# Nanobody replacements against a bacterial MOSC domain-containing protein

The starting design was a 123-residue nanobody (VHH) that rested all three CDRs and part of its framework against a bacterial MOSC domain-containing protein. All structures and binding effects here were computed, and no binder was made or tested.

Target sequence: MKVAQIWRYPVKSMAGEQIDHARIGPLGIEGDRVVHVENEDGHVITSRTHHRLLGHHATLNESGEPMVDGLLWSDPKVREDVVDIVGQGAKLVRDDSSDRFDVLPMLVATDGAIAVFGRDGRRLRPNLVIGGVDGMAERSWLGQCLHIGEVIIGIQDLRGRCIMTTFDPDSLKQDRQVLTDIVRRFEGTLALNCFVIRGGDIRVGDTVELARHRECEAVRA

Starting nanobody: QVQLVETGGGLVQAGGSLRLSCAASGSTSDIYATGWFRQAPGKEREFVATIYYIASITYYADSVKGRFTISRDNGKNMVYLQMHSLKPEDTAIYYCAARGMTPYENFGEYQYWGQGTQVTVSS

Predicted starting complex, target first:
Amino acid sequence: MKVAQIWRYPVKSMAGEQIDHARIGPLGIEGDRVVHVENEDGHVITSRTHHRLLGHHATLNESGEPMVDGLLWSDPKVREDVVDIVGQGAKLVRDDSSDRFDVLPMLVATDGAIAVFGRDGRRLRPNLVIGGVDGMAERSWLGQCLHIGEVIIGIQDLRGRCIMTTFDPDSLKQDRQVLTDIVRRFEGTLALNCFVIRGGDIRVGDTVELARHRECEAVRA
Amino acid sequence: QVQLVETGGGLVQAGGSLRLSCAASGSTSDIYATGWFRQAPGKEREFVATIYYIASITYYADSVKGRFTISRDNGKNMVYLQMHSLKPEDTAIYYCAARGMTPYENFGEYQYWGQGTQVTVSS
């Protein structure tokens, strides 16, 4: 198995970027979901309720600062775009804490499961896509871990999917059949909720090995 | 720097229970996981359990699953190992250990270790 794709989403609920290498820290891919949108009352807004956020493309610049559609995340035009979607008083907020994740810091999909799904894998918003996996084999991986060089990623459970999967990643056109298919064929879950046991650097093409629970904890003298 | 102190060890009959405590002090905001290890005489130190502070995710060694529970105080400076159905094979020195996020080059290692507490299970 190999790392086929790496994805980073610097602004929560916005489209992200495909990258060829990433630093993996205790909170996942460095720079992932570090900015989010709040309404005037300070409540976090997501694409579950405001799907047009998915139409904005977030990246990191070379200094590690979030960009939205080629502008700094702090640019007044970015705020205007967010206000147009969410309403008056909406703003972007930086949060580097572990509270920024809805579930866990890493979402891992496989090429096999995406092929069985039969839709664009970007609908799943994975951080990693593992290549060389047959069918739905990932469903047997719960409680195990992935070794990618010195990086160790723990596999906690299956990711429950929601209405966000129904929006086309390019057109934002809604196809409700996508979620209906996930519920019917996959019991409402696709991809793996994961966390970081051991960090380091990963690259597209790196070898991935599945390891048993007892091999997941590293102890060094 | 982080300092760890274990308490709650002692002598207990087989089938009994103990609760170990790990108190952390110093730069405790850097800790992202705390675990328990044990070392019996003449054996290598072995993993017992760990808690990752993100979503309170826990791991257990197969030998202790269903008998031991690791937990964390919401104040984040205390980690516990609740041990039930103790066996003579559980006799060891128990160490609390913690993983810090900094320095980044040491991420993924148990950098901080307590001095250990003796657990003795008599038959």

Numbering is sequential along each chain and follows no antibody scheme. In CDR2, Y52, I57 and Y59 gathered around target F195, while Y32 of CDR1 joined M101 and F107 of CDR3 at target P26. Nanobody Y52, R99 and Y110 made polar contacts with target E217, and nanobody E109 formed salt bridges with target R198 and R220.

## 1. Position 106

The first mutant changed N to S at position 106, a CDR3 site with no lasting target contact. The modelled interaction got stronger, making this the current lead.

S106 also stayed off the target, but nanobody Y32 gained a hydrogen bond to the backbone of target I197, and nanobody T50 and Y52 settled against target E217. The serine may have acted indirectly, through loop shape.

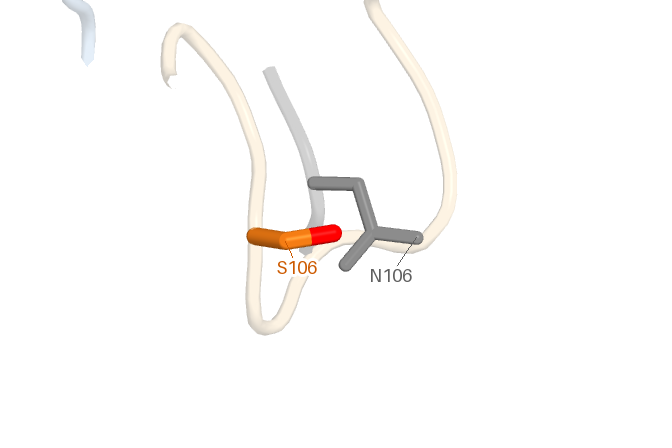
N to S at position 106, with no target residue near enough to draw; close-ups show old side chains in gray, new ones in orange and target residues in blue. Each close-up shows one of several predicted models, with close polar atoms joined by dashes; the discussion ignores those that don't recur across predictions.

## 2. Position 34

Next came T to V at position 34, in CDR1, where the threonine had no steady partner on the target. Predicted binding was essentially unchanged, and the current lead stayed.

The similarly sized valine found no partner either. The hydrogen bond from nanobody Y32 moved from the backbone of target I197 to that of V196, and gains and losses elsewhere apparently balanced.

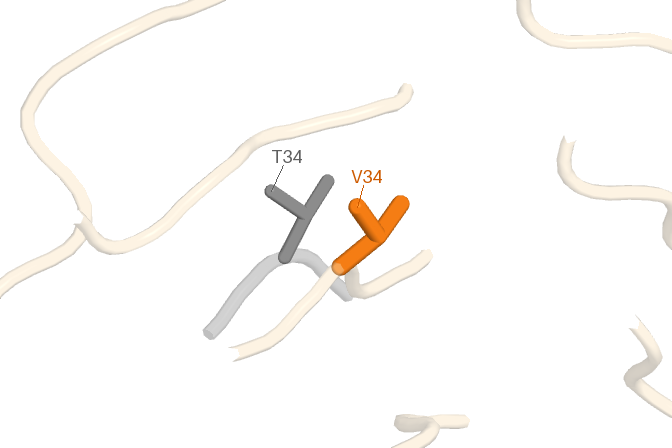
T to V at position 34, with no target residue close enough to show.

## 3. Positions 32, 52 and 57

This mutant combined Y to S at position 32, Y to F at position 52 and I to L at position 57. Y32 had touched target P26 and I197, Y52 target F195, I197 and E217, and I57 target L104, Q156 and F195. The set was predicted to destabilize the complex severely and was dropped.

No reliable binding arrangement emerged. Losing a ring and the hydrogen bonds of two tyrosines could explain this, although no single replacement can be blamed.

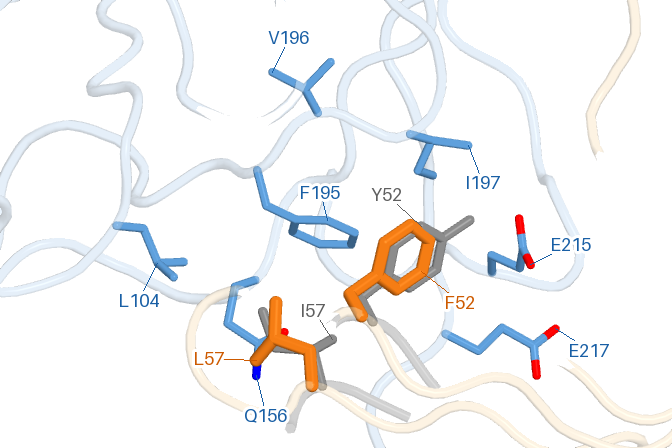
Y to F at position 52 and I to L at position 57, near target L104, Q156, F195, I197 and E217.

## 4. Positions 34, 105 and 109

Here T to V at position 34 returned, alongside E to V at position 105 and E to Q at position 109. Only E109 had engaged the target, through a salt bridge with R220. The predicted effect was positive, and the mutant became the current lead.

Q109 merely grazed target R220, and neither valine made steady contact. Nanobody Y32 now hydrogen-bonded to the backbone of target P26 and V196, while nanobody R99 lost its salt bridge with target E217. Removing two negative charges may have helped, but the individual contributions were not separated.

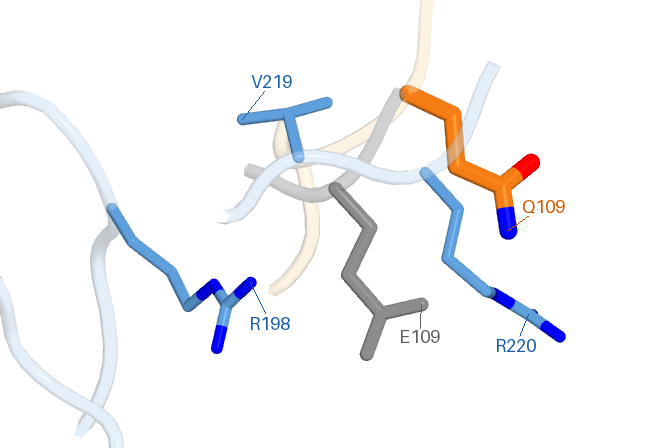
E to Q at position 109, beside target R198, V219 and R220.

## 5. Positions 52, 104 and 107

The replacements were Y to R at position 52, Y to R at position 104 and F to N at position 107. Y52 had contacted target F195, I197 and E217, Y104 had brushed target I24, G25 and E30, and F107 had covered target G25, P26, V196 and G199. The modelled interaction got much weaker, so the current lead stood.

The nanobody could not be placed with confidence. Charged and polar side chains were probably poor substitutes for three rings on this largely nonpolar surface.

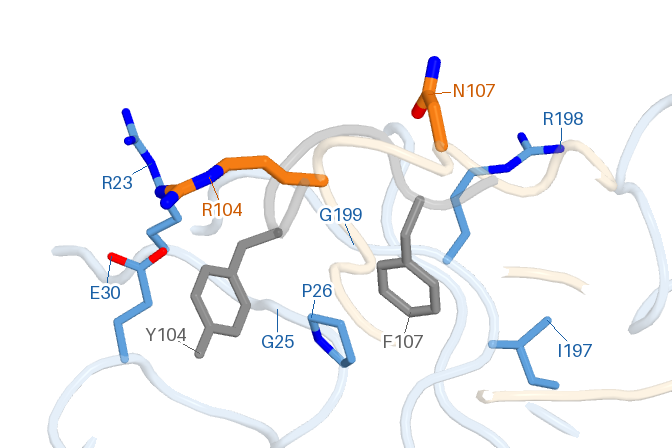
F to N at position 107 and Y to R at position 104, overlaid on the earlier pose near target R23, G25, P26 and E30.

## 6. Position 55

A to T at position 55 altered a CDR2 residue that lay against target F195. This was predicted to impair binding sharply and was not kept.

The mutant had no dependable pose. Threonine branches close to the backbone and may have crowded a space suited to a methyl group.

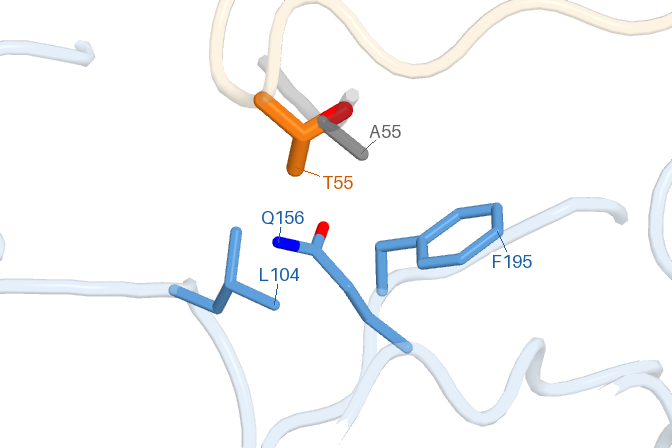
A to T at position 55, near target L104, Q156 and F195.

## 7. Positions 32, 107 and 108

This mutant carried Y to F at position 32, F to L at position 107 and G to R at position 108. Y32 and F107 had shared target P26 and V196, and G108 had skimmed target V219. The predicted effect was strongly negative, and all three were discarded.

The binding geometry became uncertain. Possible causes included the missing Y32 hydroxyl, the lost F107 ring and a new positive charge near target arginines.

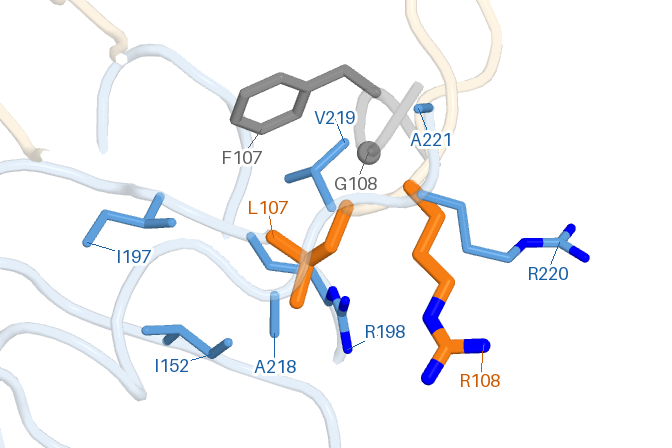
F to L at position 107 and G to R at position 108, superimposed on the earlier pose near target R198, V219 and R220.

## 8. Positions 56, 99 and 108

S to L at position 56 was joined by R to M at position 99 and G to W at position 108. S56 had hydrogen-bonded to target Q156 and R99 to the backbone of target I197, while G108 lay just within reach of target V219. Together they were predicted to destabilize the complex, leaving the current lead in place.

L56 kept only the backbone hydrogen bond to target Q156, and M99 had no steady contact. W108 spread over target G25, P26, V196, R198 and G199, seemingly competing with nanobody F107, which lost G25 and V196.

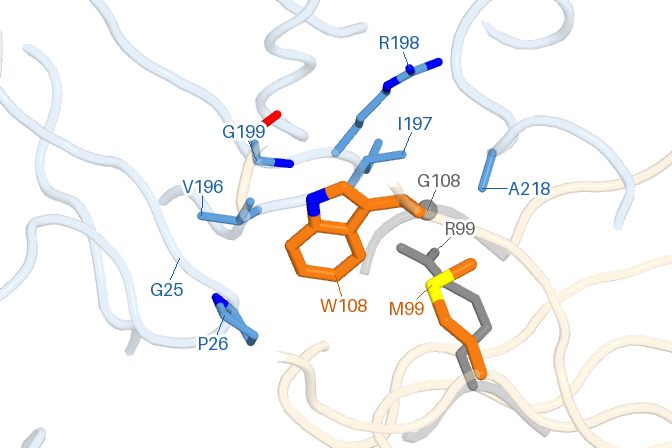
G to W at position 108 and R to M at position 99, with target P26, V196, I197 and R198.

## 9. Position 108

G to W at position 108 was then tried alone, again replacing the light touch on target V219. The modelled interaction weakened, and glycine was retained.

The tryptophan reached target R198 and G199, so the contacts alone did not explain the decline. CDR3 may need glycine's backbone flexibility here.

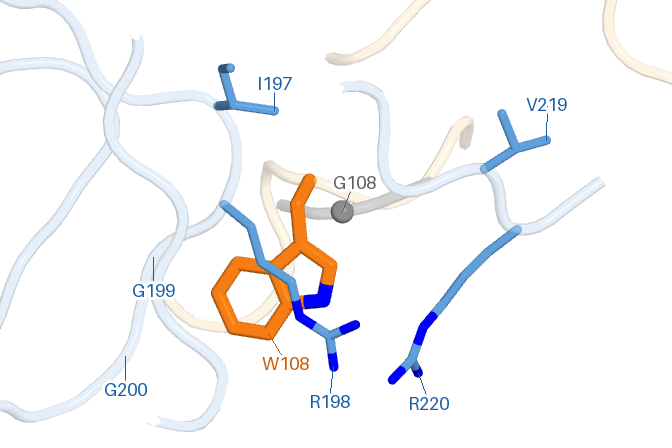
G to W at position 108, next to target R198, G199 and V219.

## 10. Position 59

Y to Q at position 59 replaced a CDR2 ring that spanned target F195, I197, H213 and C216. It was predicted to impair binding greatly and was set aside.

No trustworthy complex was obtained. A flexible, polar glutamine presumably could not cover this hydrophobic patch as the flat ring had.

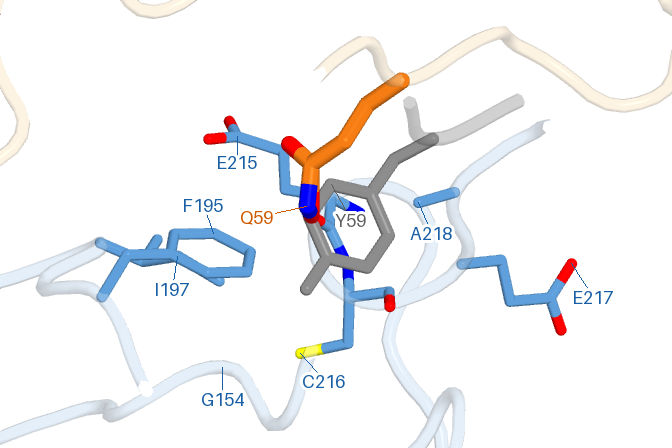
Y to Q at position 59, facing target F195, I197, C216 and E217.

## 11. Positions 32, 101 and 107

This mutant brought together Y to M at position 32, M to Y at position 101 and F to L at position 107. All three original residues had touched target P26, with Y32 and F107 also reaching V196 and M101 reaching L27. The complex was predicted to be far less stable, and the current lead remained.

The pose was unresolved. The new side chains were still largely hydrophobic, suggesting that shape or the Y32 hydrogen bonds mattered around the proline.

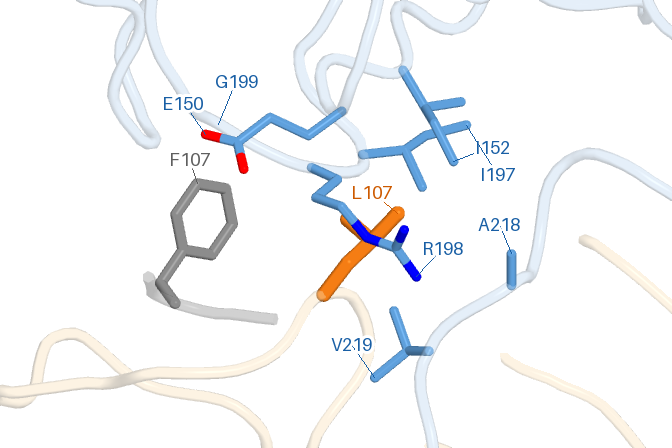
F to L at position 107, laid onto the earlier pose near target I197, R198 and G199.

## 12. Position 57

I to T at position 57 changed a CDR2 side chain resting on target G143 and F195. The predicted effect was heavily negative, so isoleucine stayed.

The model gave no convincing placement. Threonine keeps the branching but is shorter and polar, so it probably covered target F195 less well.

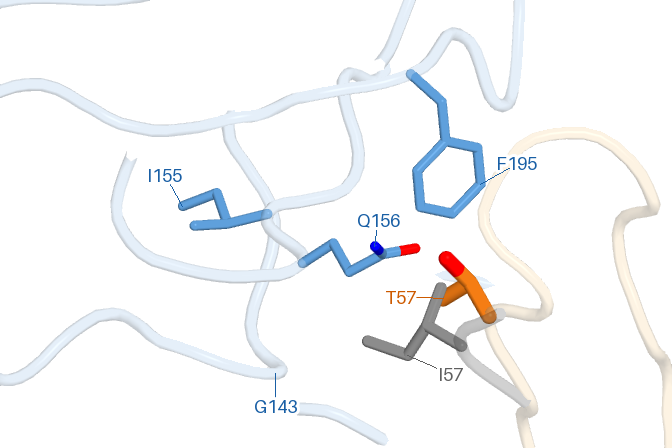
I to T at position 57, overlaid on the earlier pose beside target G143, Q156 and F195.

## 13. Position 55

A to Q at position 55 revisited the alanine next to target F195. The modelled interaction got weaker, and the replacement was not adopted.

Q55 touched target L104 and hydrogen-bonded to the backbone of target V103, but neighbouring nanobody S56 lost both hydrogen bonds to target Q156. As with threonine, the extra bulk may have disturbed the fit of CDR2.

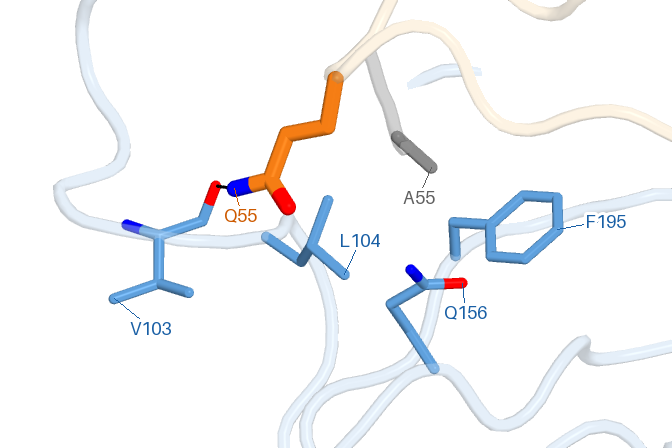
A to Q at position 55, among target V103, L104, Q156 and F195.

## 14. Position 30

D to S at position 30 altered a CDR1 residue with no persistent target contact. It was predicted to improve binding, and the mutant became the current lead.

S30 likewise stayed clear of the target. Over in CDR3, Y104 gained contacts with target E30 and D201 and a backbone hydrogen bond with target G200. The contacts did not reveal how the two changes were linked.

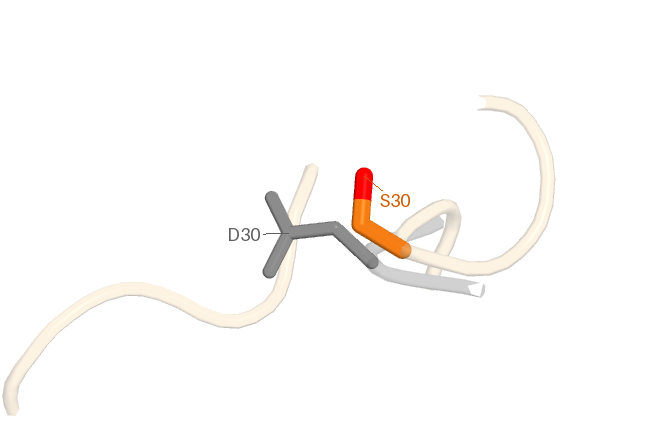
D to S at position 30, with no target residue within drawing range.

## The final design and what the target favors

Mutant 14 was the best overall, with a confidently modelled interface and much stronger predicted binding than the start. It carried S30, V34, V105, S106 and Q109.

Final nanobody: QVQLVETGGGLVQAGGSLRLSCAASGSTSSIYAVGWFRQAPGKEREFVATIYYIASITYYADSVKGRFTISRDNGKNMVYLQMHSLKPEDTAIYYCAARGMTPYVSFGQYQYWGQGTQVTVSS

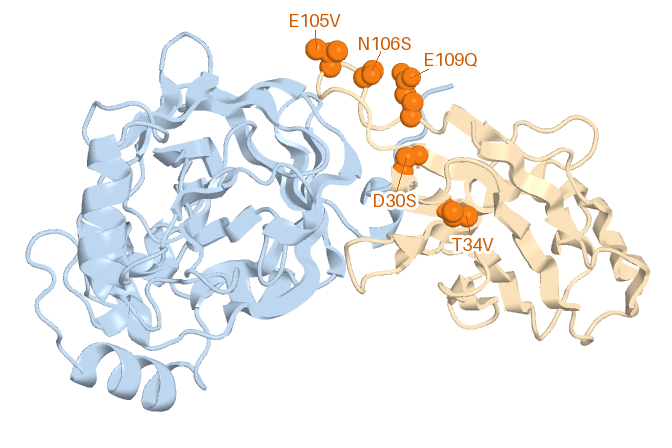
The final complex, with the target in pale blue, the nanobody in pale orange and the side chains that differ from the start as orange spheres.

The predictions favored keeping the central contacts and adjusting their surroundings, since four of the five retained replacements made no steady target contact. Three removed an acidic side chain, though charge was not shown to be the cause.

Around target F195 and I197, the models preferred a small A55, a hydrophobic I57 and an aromatic Y59 on the nanobody, each supported by single replacements. Nanobody Y52 linked this patch to target E217, and S56 hydrogen-bonded to target Q156. Around target P26 and V196, they favored the ring and hydroxyl of Y32 together with M101 and F107. These residues, like Y52 and S56, were only changed in combinations, so their individual roles are less certain.

The predictions argued against enlarging nanobody position 55, putting small or flexible polar side chains at 57 or 59, replacing G108 with a bulky residue, or stripping several interface rings at once.